Side-chain replacements in a minibinder against an IclR helix-turn-helix protein

The target was an IclR helix-turn-helix protein from Acetobacteraceae, possibly a single domain of it.

Target sequence: MDASFKPVPAVSKCLAILRLLDTEVGQGMSLSAIAARLSLTKSHCLMILRTLLAEGWLTYDAERQRYGLAPSLLLDLAATIRRHDRGSVVQDILARLAEDIGLPCLLSRVNADGSFSCLHRVQGGHGLVINVAIGQHYPADAPAQMRARLAALSEEDAEAQLQAMPLRAYTGATTTDKAAIRREIAEARRRGFAVGRMEYLEGIGSIATAIADGGGQPGLVLQCTGPQAAMAPREEELGAAILAAAARIAVAWQLH

Starting minibinder sequence: GLTAAEKDAEFQRFLSELRRDLEEIFEEYKRNPGMTREDLIAALRAAVARFFRKLEREIGDDDTKIVIIRYEDDTWIFYRDNNGKVSLL

Predicted complex (target, then binder):
Amino acid sequence: MDASFKPVPAVSKCLAILRLLDTEVGQGMSLSAIAARLSLTKSHCLMILRTLLAEGWLTYDAERQRYGLAPSLLLDLAATIRRHDRGSVVQDILARLAEDIGLPCLLSRVNADGSFSCLHRVQGGHGLVINVAIGQHYPADAPAQMRARLAALSEEDAEAQLQAMPLRAYTGATTTDKAAIRREIAEARRRGFAVGRMEYLEGIGSIATAIADGGGQPGLVLQCTGPQAAMAPREEELGAAILAAAARIAVAWQLH
Amino acid sequence: GLTAAEKDAEFQRFLSELRRDLEEIFEEYKRNPGMTREDLIAALRAAVARFFRKLEREIGDDDTKIVIIRYEDDTWIFYRDNNGKVSLL
Repeated sequence: MDASFKPVPAVSKCLAILRLLDTEVGQGMSLSAIAARLSLTKSHCLMILRTLLAEGWLTYDAERQRYGLAPSLLLDLAATIRRHDRGSVVQDILARLAEDIGLPCLLSRVNADGSFSCLHRVQGGHGLVINVAIGQHYPADAPAQMRARLAALSEEDAEAQLQAMPLRAYTGATTTDKAAIRREIAEARRRGFAVGRMEYLEGIGSIATAIADGGGQPGLVLQCTGPQAAMAPREEELGAAILAAAARIAVAWQLH
Repeated sequence: GLTAAEKDAEFQRFLSELRRDLEEIFEEYKRNPGMTREDLIAALRAAVARFFRKLEREIGDDDTKIVIIRYEDDTWIFYRDNNGKVSLL
């Protein structure tokens, strides 16, 4: 952080509240829960919440006494998304990729804790493209995504994070041996993409690559998934397609 | 409850169902001169609404808010509000 920069505390707290409500699953959060989670006094937290309500960025459910992100914020974002989608290179790249490879594609944000939030899940084929935006979350140890992310770090940082990472078996095929995962990361670094072979969902393969977000860190992950038997003979073809799309997304993401 | 992986499997199953519904709707629109563009949009909205309801009921997903459908040169953006109402943008 620049030593001369001093954030405006109220703005920082407002952003923290918005991020917290964005990640909270379910029916929103009470004043007391928000204040406790962010170590704010209830009176200060309430004034921020009222400001956001007045601006139309939050809703308040009086029966449950809970605050959530407002639908009008989603409408504003949807209008902005529509303007970008009309001229958006990222949306066009994802749509073309999904159509060309005939498999679902996923573009995810890497969260601060190493987990992943889906920004776009795209299916193409036969002239129909379906994009489910703002979708599911994936755990930090999701096999293909995690290996792609770690492969984009320095060897030292990747090793430190792998050593600290709890690993779960999602299927009978999930690799949880860290020495084996280290070899997969090395292969992903060499090839540019990571492979998960039925390791998260039974029968499903995945190919993933990380994308820098302008700060030199892997801020995004692009992947495709499909039946393992269909993907296995196409691994190099799919990897090349994913890498080409990722390079185009990296340029487009930094311009906007 | 379902694990994260089981929720993802169900999500993918519901998305595949949505795709099949949409393919049928577009085929009907192409073959039926009596189906207006308003009829098409209503059918698309109903299919998207069914998809969102399945996500909520079966895997507890009320965070998925937007479905974008691109078919040929047309694009439709559907969103689900906090009350579960699905609207076209």

All structures and outcomes described here were predicted by computation, and none was measured in an experiment.

The first round introduced p.Leu15Pro, p.Leu22Tyr and p.Glu23Leu into the binder's first helix, and computed binding went down sharply. In the starting design, which remained the reference, Leu15 lay against target Arg121, Gln123 and Val132, Leu22 met target Ile130, and Glu23 only grazed target Leu128. The variant could not be placed reliably on the target. Proline in mid-helix removes a backbone hydrogen-bond donor, making it a plausible cause, though the replacements were not tested separately.

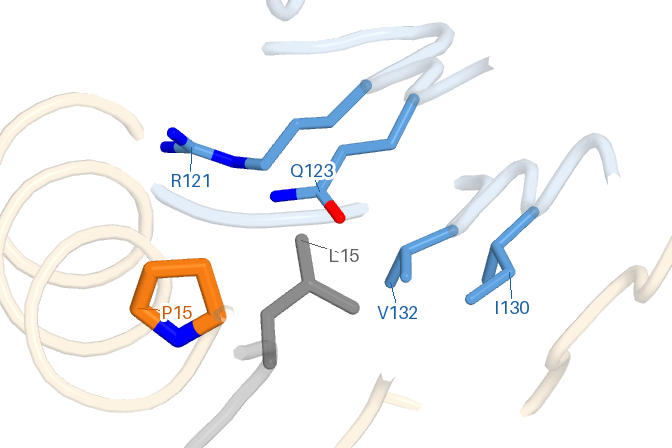
The p.Leu15Pro variant is laid onto the earlier pose near target Arg121, Gln123, Ile130 and Val132, with the old side chain gray, the new one orange and target residues blue. The close-ups each come from a single predicted structure, whose polar contacts are dashed; the text counts only contacts that most of the models share.

Round 2 combined p.Asp8Tyr and p.Phe11Met in the first helix with p.Arg70Ala in the first strand, and was predicted to destabilize the complex. Tyr8 reached target Leu201 and Thr225 but gave up the aspartate's salt bridge to target Arg121 and hydrogen bond to target Tyr138. Met11 touched target Gln136 without covering Arg121 and Val132 as phenylalanine had. Ala70 kept the backbone hydrogen bond to target Val129 but lost the salt bridge to target Asp92. The added packing apparently could not repay these losses.

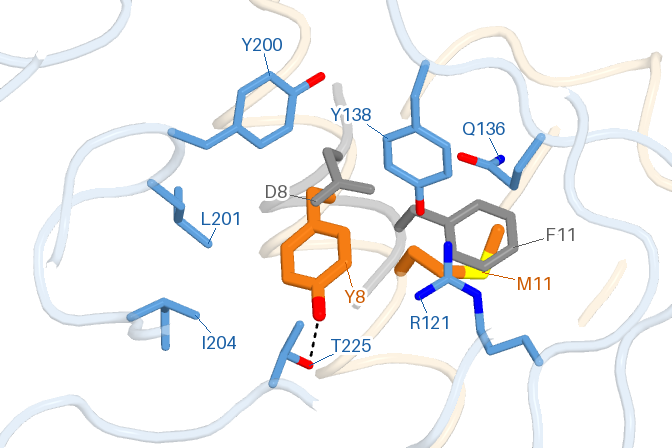
Replacements p.Asp8Tyr and p.Phe11Met are shown with target Arg121, Gln136, Tyr138, Leu201 and Thr225.

With p.Ala5Leu and p.Asp8Leu in the first helix and p.Ile69Thr in the first strand, the round 3 variant was expected to be a much weaker binder. Ala5 had rested on target Tyr200, while Ile69 lay at the margin of the interface. No dependable model of the new complex emerged, but leucine could not have reproduced the polar bonds of Asp8, which may have contributed.

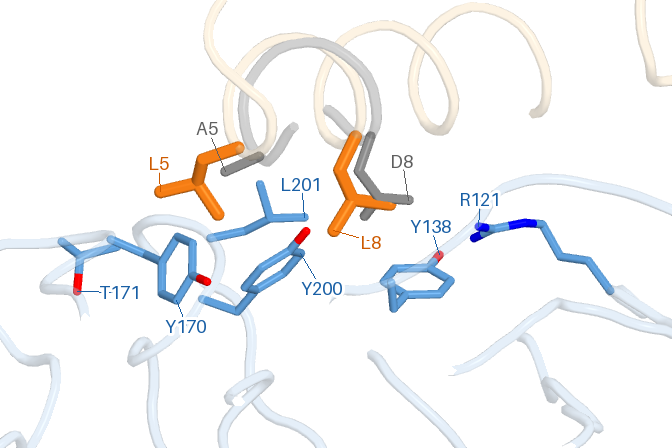
The variant carrying p.Asp8Leu and p.Ala5Leu is superimposed on the earlier pose beside target Arg121, Tyr138, Tyr170 and Tyr200.

Round 4 paired p.Ala5Pro with p.Arg19Ser, both in the first helix, and computed binding went up substantially. Where alanine had met only target Tyr200, Pro5 nestled against Tyr170, Tyr200 and Leu201. Proline is well tolerated in a helix's first turn, and its ring suits aromatic surfaces. Ser19 surrendered the arginine's hydrogen bonds to the backbone of target Gly125 and Leu128, along with most of its packing. Meanwhile, the binder's unchanged Gln12 gained contact with target Pro104 and hydrogen bonds to target Arg121 and Gln123. The helix may have settled more favorably, although neither replacement could be credited alone. This variant became the reference.

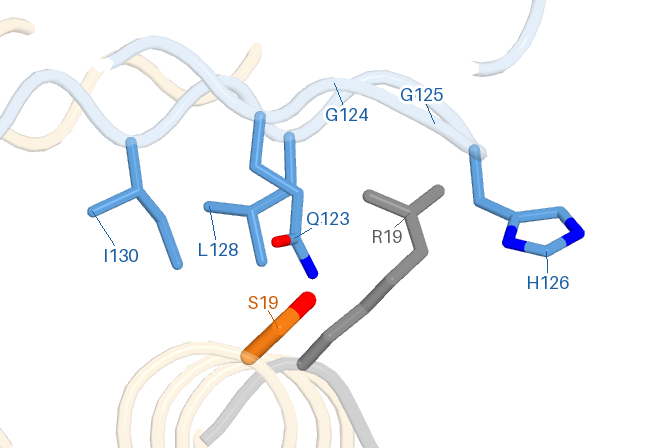
Position 19 is shown for p.Arg19Ser, with target Gln123, Gly125, Leu128 and Ile130.

In round 5, the first-helix replacements p.Gln12Lys and p.Ser16Val were predicted to destabilize the complex severely. Lys12 found a hydrogen bond to target Thr225, but lost the glutamine's contacts and brought a positive charge close to target Arg121. Val16, like serine, scarcely reached target Gln123. Repulsion and lost hydrogen bonds at position 12 offered the likeliest explanation.

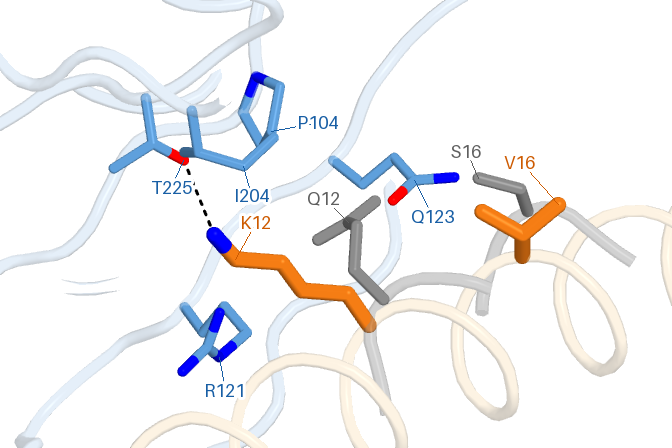
Replacements p.Gln12Lys and p.Ser16Val appear with target Pro104, Arg121, Gln123 and Thr225.

The round 6 variant carried p.Gln12His and, in the first strand, p.Lys65Leu, and was predicted to bind worse. His12 still touched target Pro104 but bonded to neither Arg121 nor Gln123, suggesting that packing alone was insufficient there. Leu65 met target Pro71, whereas lysine had only brushed target Ala133 and Ile134. The binder's Tyr79, however, lost its own contact with that proline.

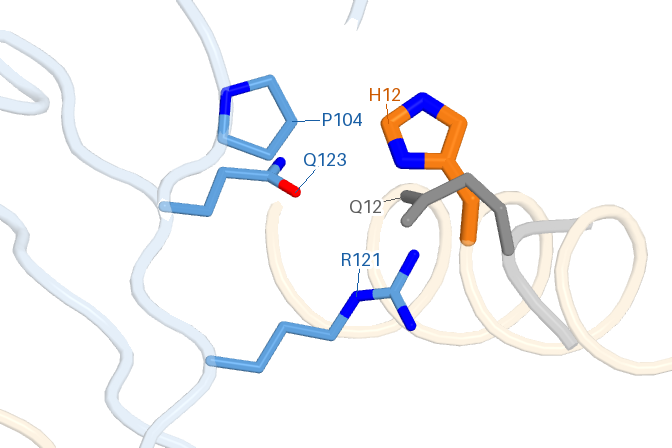
Target Pro104, Arg121 and Gln123 surround the site of p.Gln12His.

Round 7 brought p.Pro5Ser and p.Arg70Met, which together were expected to reduce affinity. Ser5 retained target Tyr200 but let go of Tyr170 and Leu201. Met70 lay against target Ala95 and Val129, yet its neutral side chain could not pair with Asp92. The nearby backbone hydrogen bond from binder Glu72 to target Gly127 also disappeared. Either site could have accounted for the decline.

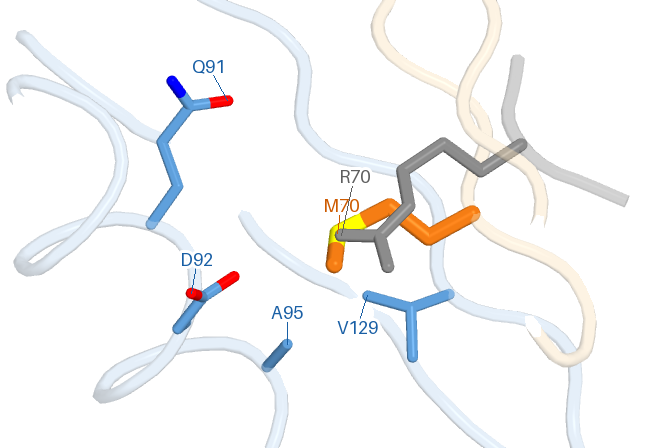
Replacement p.Arg70Met is drawn with target Gln91, Asp92, Ala95 and Val129.

Computed binding fell steeply in round 8, which combined p.Phe11Tyr, the loop replacement p.Asp63Asn and p.Arg70Tyr. The binder shifted on the target. Tyr70 made backbone hydrogen bonds to target Val132 and Ile134 instead of Val129, and the salt bridge was gone. Tyr11 moved to target Ile130, while position 63 remained peripheral. Binder Pro5, Leu15 and Leu22 all lost contacts, so the new strand pairing seemed to fit the helix poorly.

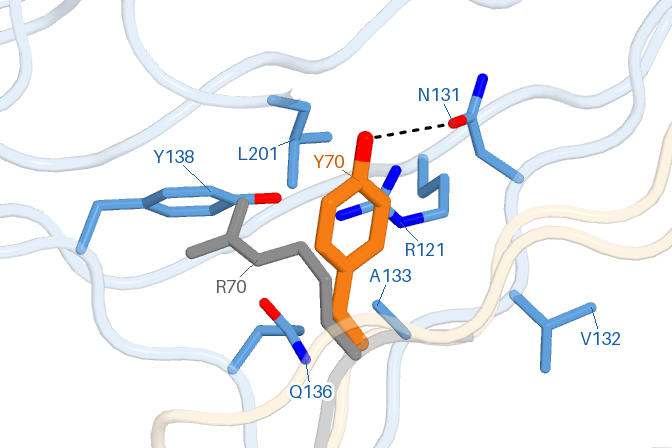
For p.Arg70Tyr, the old binder is laid onto the new pose near target Asn131, Val132 and Ala133.

Round 9 made p.Ala9Ile in the first helix, p.Asp61Ser in a loop and p.Tyr71Thr in the first strand, and the variant was predicted to bind far worse. Ile9 met target Leu201 just as alanine had, and Ser61 lost a marginal contact with target Gln136. Thr71 hardly reached target Gly127 and Leu128, which the tyrosine had covered. Binder Leu22 also lost Leu128, and Glu72 lost its bond to Gly127, suggesting that the large ring had helped secure this target loop and strand end.

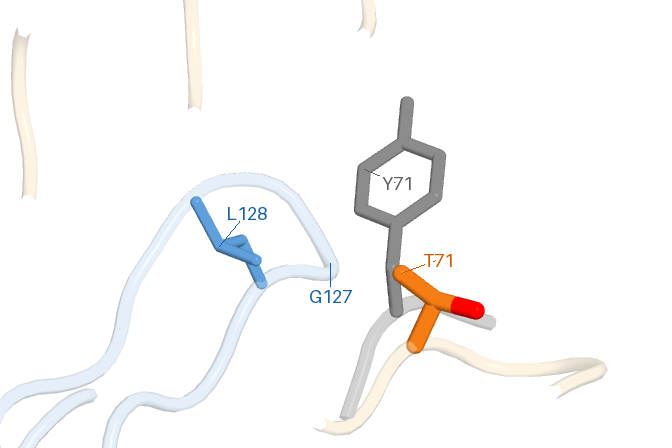
Replacement p.Tyr71Thr is shown by target Gly127 and Leu128, with the old binder laid onto the new pose.

In round 10, p.Leu15Asp, p.Phe51Asn in the second helix and p.Thr64Pro in a loop were expected to reduce affinity greatly. Leu15 and Phe51 had both contacted target Val132, with Leu15 also reaching Ile130, while Thr64 had merely skirted the surface. The variant's position on the target was left uncertain. Burying polar groups against this hydrophobic patch would probably have been costly, and the binder's own fold may also have suffered.

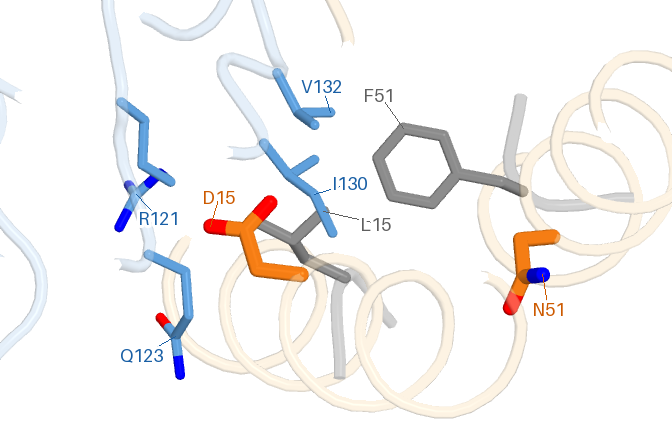
Replacements p.Leu15Asp and p.Phe51Asn are displayed with target Arg121, Gln123, Ile130 and Val132.

Round 11 joined p.Ser16Ala, the loop replacement p.Asp62His and p.Arg70His, giving what was expected to be a much weaker binder. Position 16 stayed at the fringe of target Gln123, and position 62 had no lasting target contact before or after. His70, shorter than arginine and mostly uncharged, kept the backbone bond but lost the salt bridge to target Asp92. That was the only evident loss, and it did not fully explain the size of the drop.

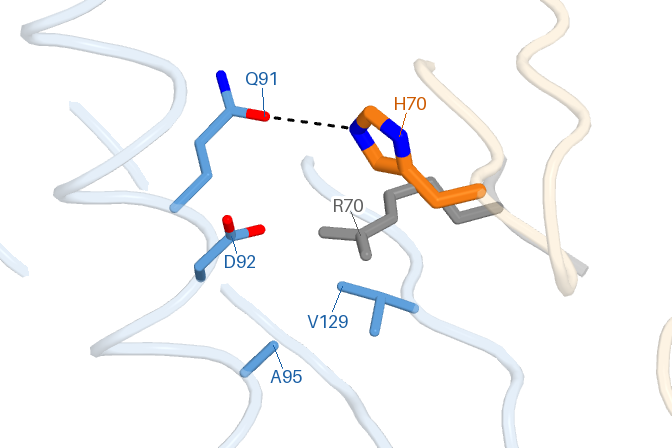
The site of p.Arg70His is seen with target Gln91, Asp92, Ala95 and Val129.

Round 12 introduced p.Ala4Pro and p.Ser16Asn in the first helix and p.Ile68Thr in the first strand, and was predicted to stabilize the complex. Asn16 formed a hydrogen bond to target Gln123, which serine had scarcely reached. Pro4, like alanine, made only glancing contact. Thr68 lost the isoleucine's packing against target Asn131 but preserved the backbone bond, and its branched side chain suits a strand. Binder Leu89 also traded target Leu75 for Ile81, while Tyr79 lost target Pro71. The new hydrogen bond was a plausible, though unisolated, source of the gain. All three replacements entered the new reference.

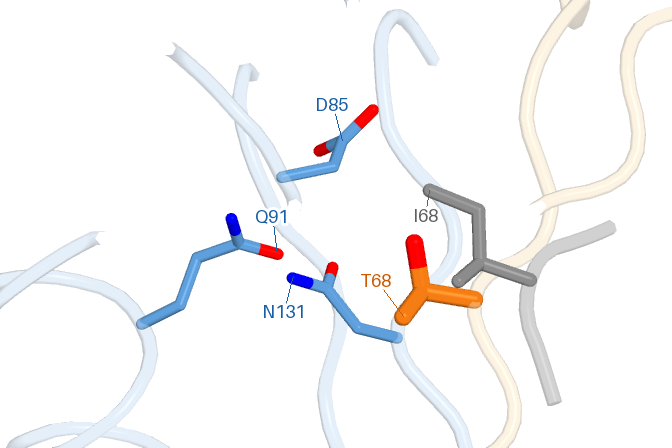
Replacement p.Ile68Thr is pictured with target Asp85, Gln91 and Asn131.

In round 13, p.Gln12Val and the second-strand replacement p.Ile77Trp lowered computed binding. Val12 could offer no side-chain hydrogen bonds and only grazed target Arg121. Trp77 lay against target Ile81, where isoleucine had met Asp85, and binder Leu89 lost Ile81, perhaps displaced by the ring. Binder Leu15 and Leu18 also drew away from target Ile130.

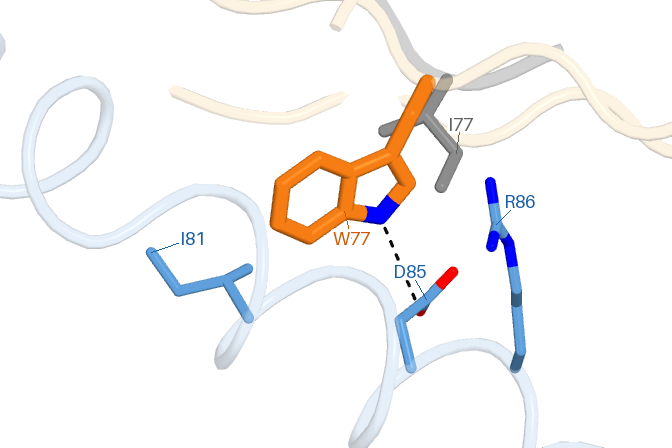
Target Ile81, Asp85 and Arg86 are drawn around p.Ile77Trp.

The round 14 variant, with p.Gln12Met, p.Leu15Phe and p.Phe51Tyr, was predicted to bind much worse. Met12 lost the glutamine's hydrogen bonds and made only faint contacts. Phe15 kept the leucine's partners and added target Val122, while Tyr51 stayed on target Val132. However, binder Leu18 and Leu22 lost target Ile130 and Leu128, respectively. The extra bulk may have lifted the helix, compounding the loss at position 12.

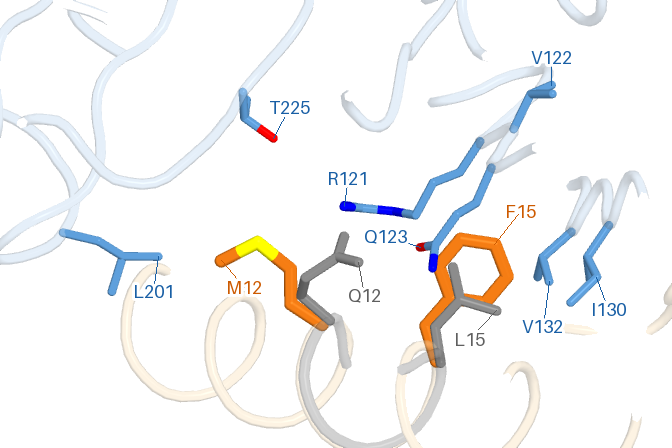
Replacements p.Leu15Phe and p.Gln12Met are shown among target Arg121, Val122, Gln123, Ile130 and Val132.

Round 15 combined p.Gln12Asn with p.Arg70His and was expected to reduce affinity. Asn12, one methylene shorter than glutamine, still bonded to target Arg121 but no longer reached Gln123 or Pro104. His70 rested on target Val129 without the salt bridge to Asp92. At both sites, side-chain length appeared to matter as well as polarity.

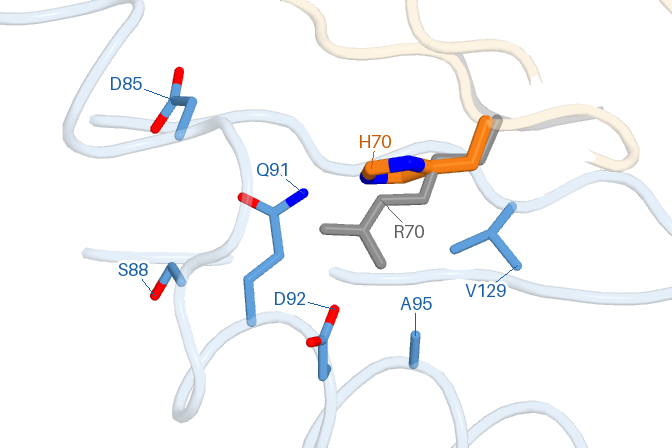
Replacement p.Arg70His appears beside target Asp85, Gln91, Asp92 and Val129.

With p.Asn16Gly and p.Phe51Tyr in round 16, computed binding went down. Gly16 lost the hydrogen bond to target Gln123, and glycine also tends to loosen helices. Tyr51 kept the contact with target Val132, its hydroxyl adding no evident bond. Elsewhere, binder Leu22, Asp61 and Leu89 lost target Leu128, Gln136 and Ile81, respectively. The reference was retained.

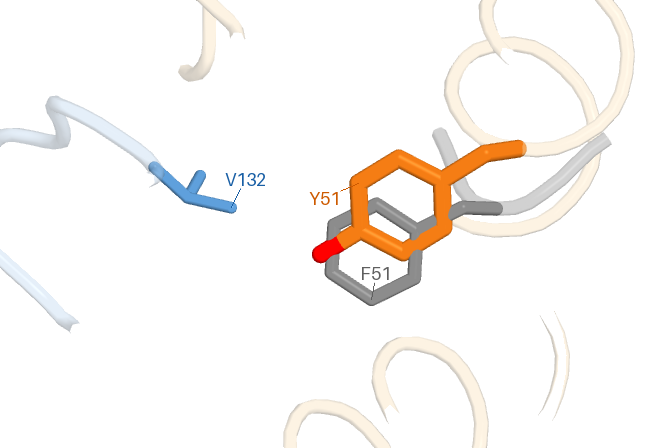
Replacement p.Phe51Tyr is shown next to target Val132.

The best design was therefore that of round 12, carrying p.Ala4Pro, p.Ala5Pro, p.Ser16Asn, p.Arg19Ser and p.Ile68Thr. Its interface was modelled with confidence, and it was predicted to bind far better than the starting design.

Final sequence: GLTPPEKDAEFQRFLNELSRDLEEIFEEYKRNPGMTREDLIAALRAAVARFFRKLEREIGDDDTKIVTIRYEDDTWIFYRDNNGKVSLL

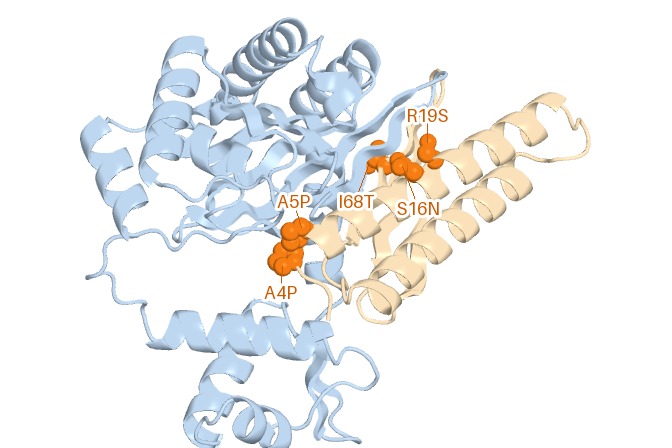
The whole final complex shows the target in pale blue and the binder in pale orange, with side chains that differ from the start as orange spheres.

Overall, the predictions favored a binder that paired its backbone with the target's Gly127 to Ala133 segment through positions 66, 68, 70 and 72, and laid a helix alongside. That helix did best with proline at 5 against target Tyr170, Tyr200 and Leu201, aspartate at 8 for Arg121 and Tyr138, glutamine at 12 for Arg121 and Gln123, and asparagine at 16 for Gln123. Hydrophobic binder residues Phe11, Leu15, Leu18, Leu22, Phe26 and Phe51 covered target Leu128, Ile130 and Val132. On the binder's strand, the favored side chains were arginine at 70, to pair with target Asp92, and a large aromatic at 71, over target Gly127 and Leu128.

The predictions disfavored positive charge beside target Arg121, proline in mid-helix, polar groups or extra bulk against target Val132, and trading a salt bridge for packing. Because every round changed several residues, these preferences remained inferences, best supported at positions 12 and 70, where every alternative tried lost polar contacts and accompanied lower computed binding.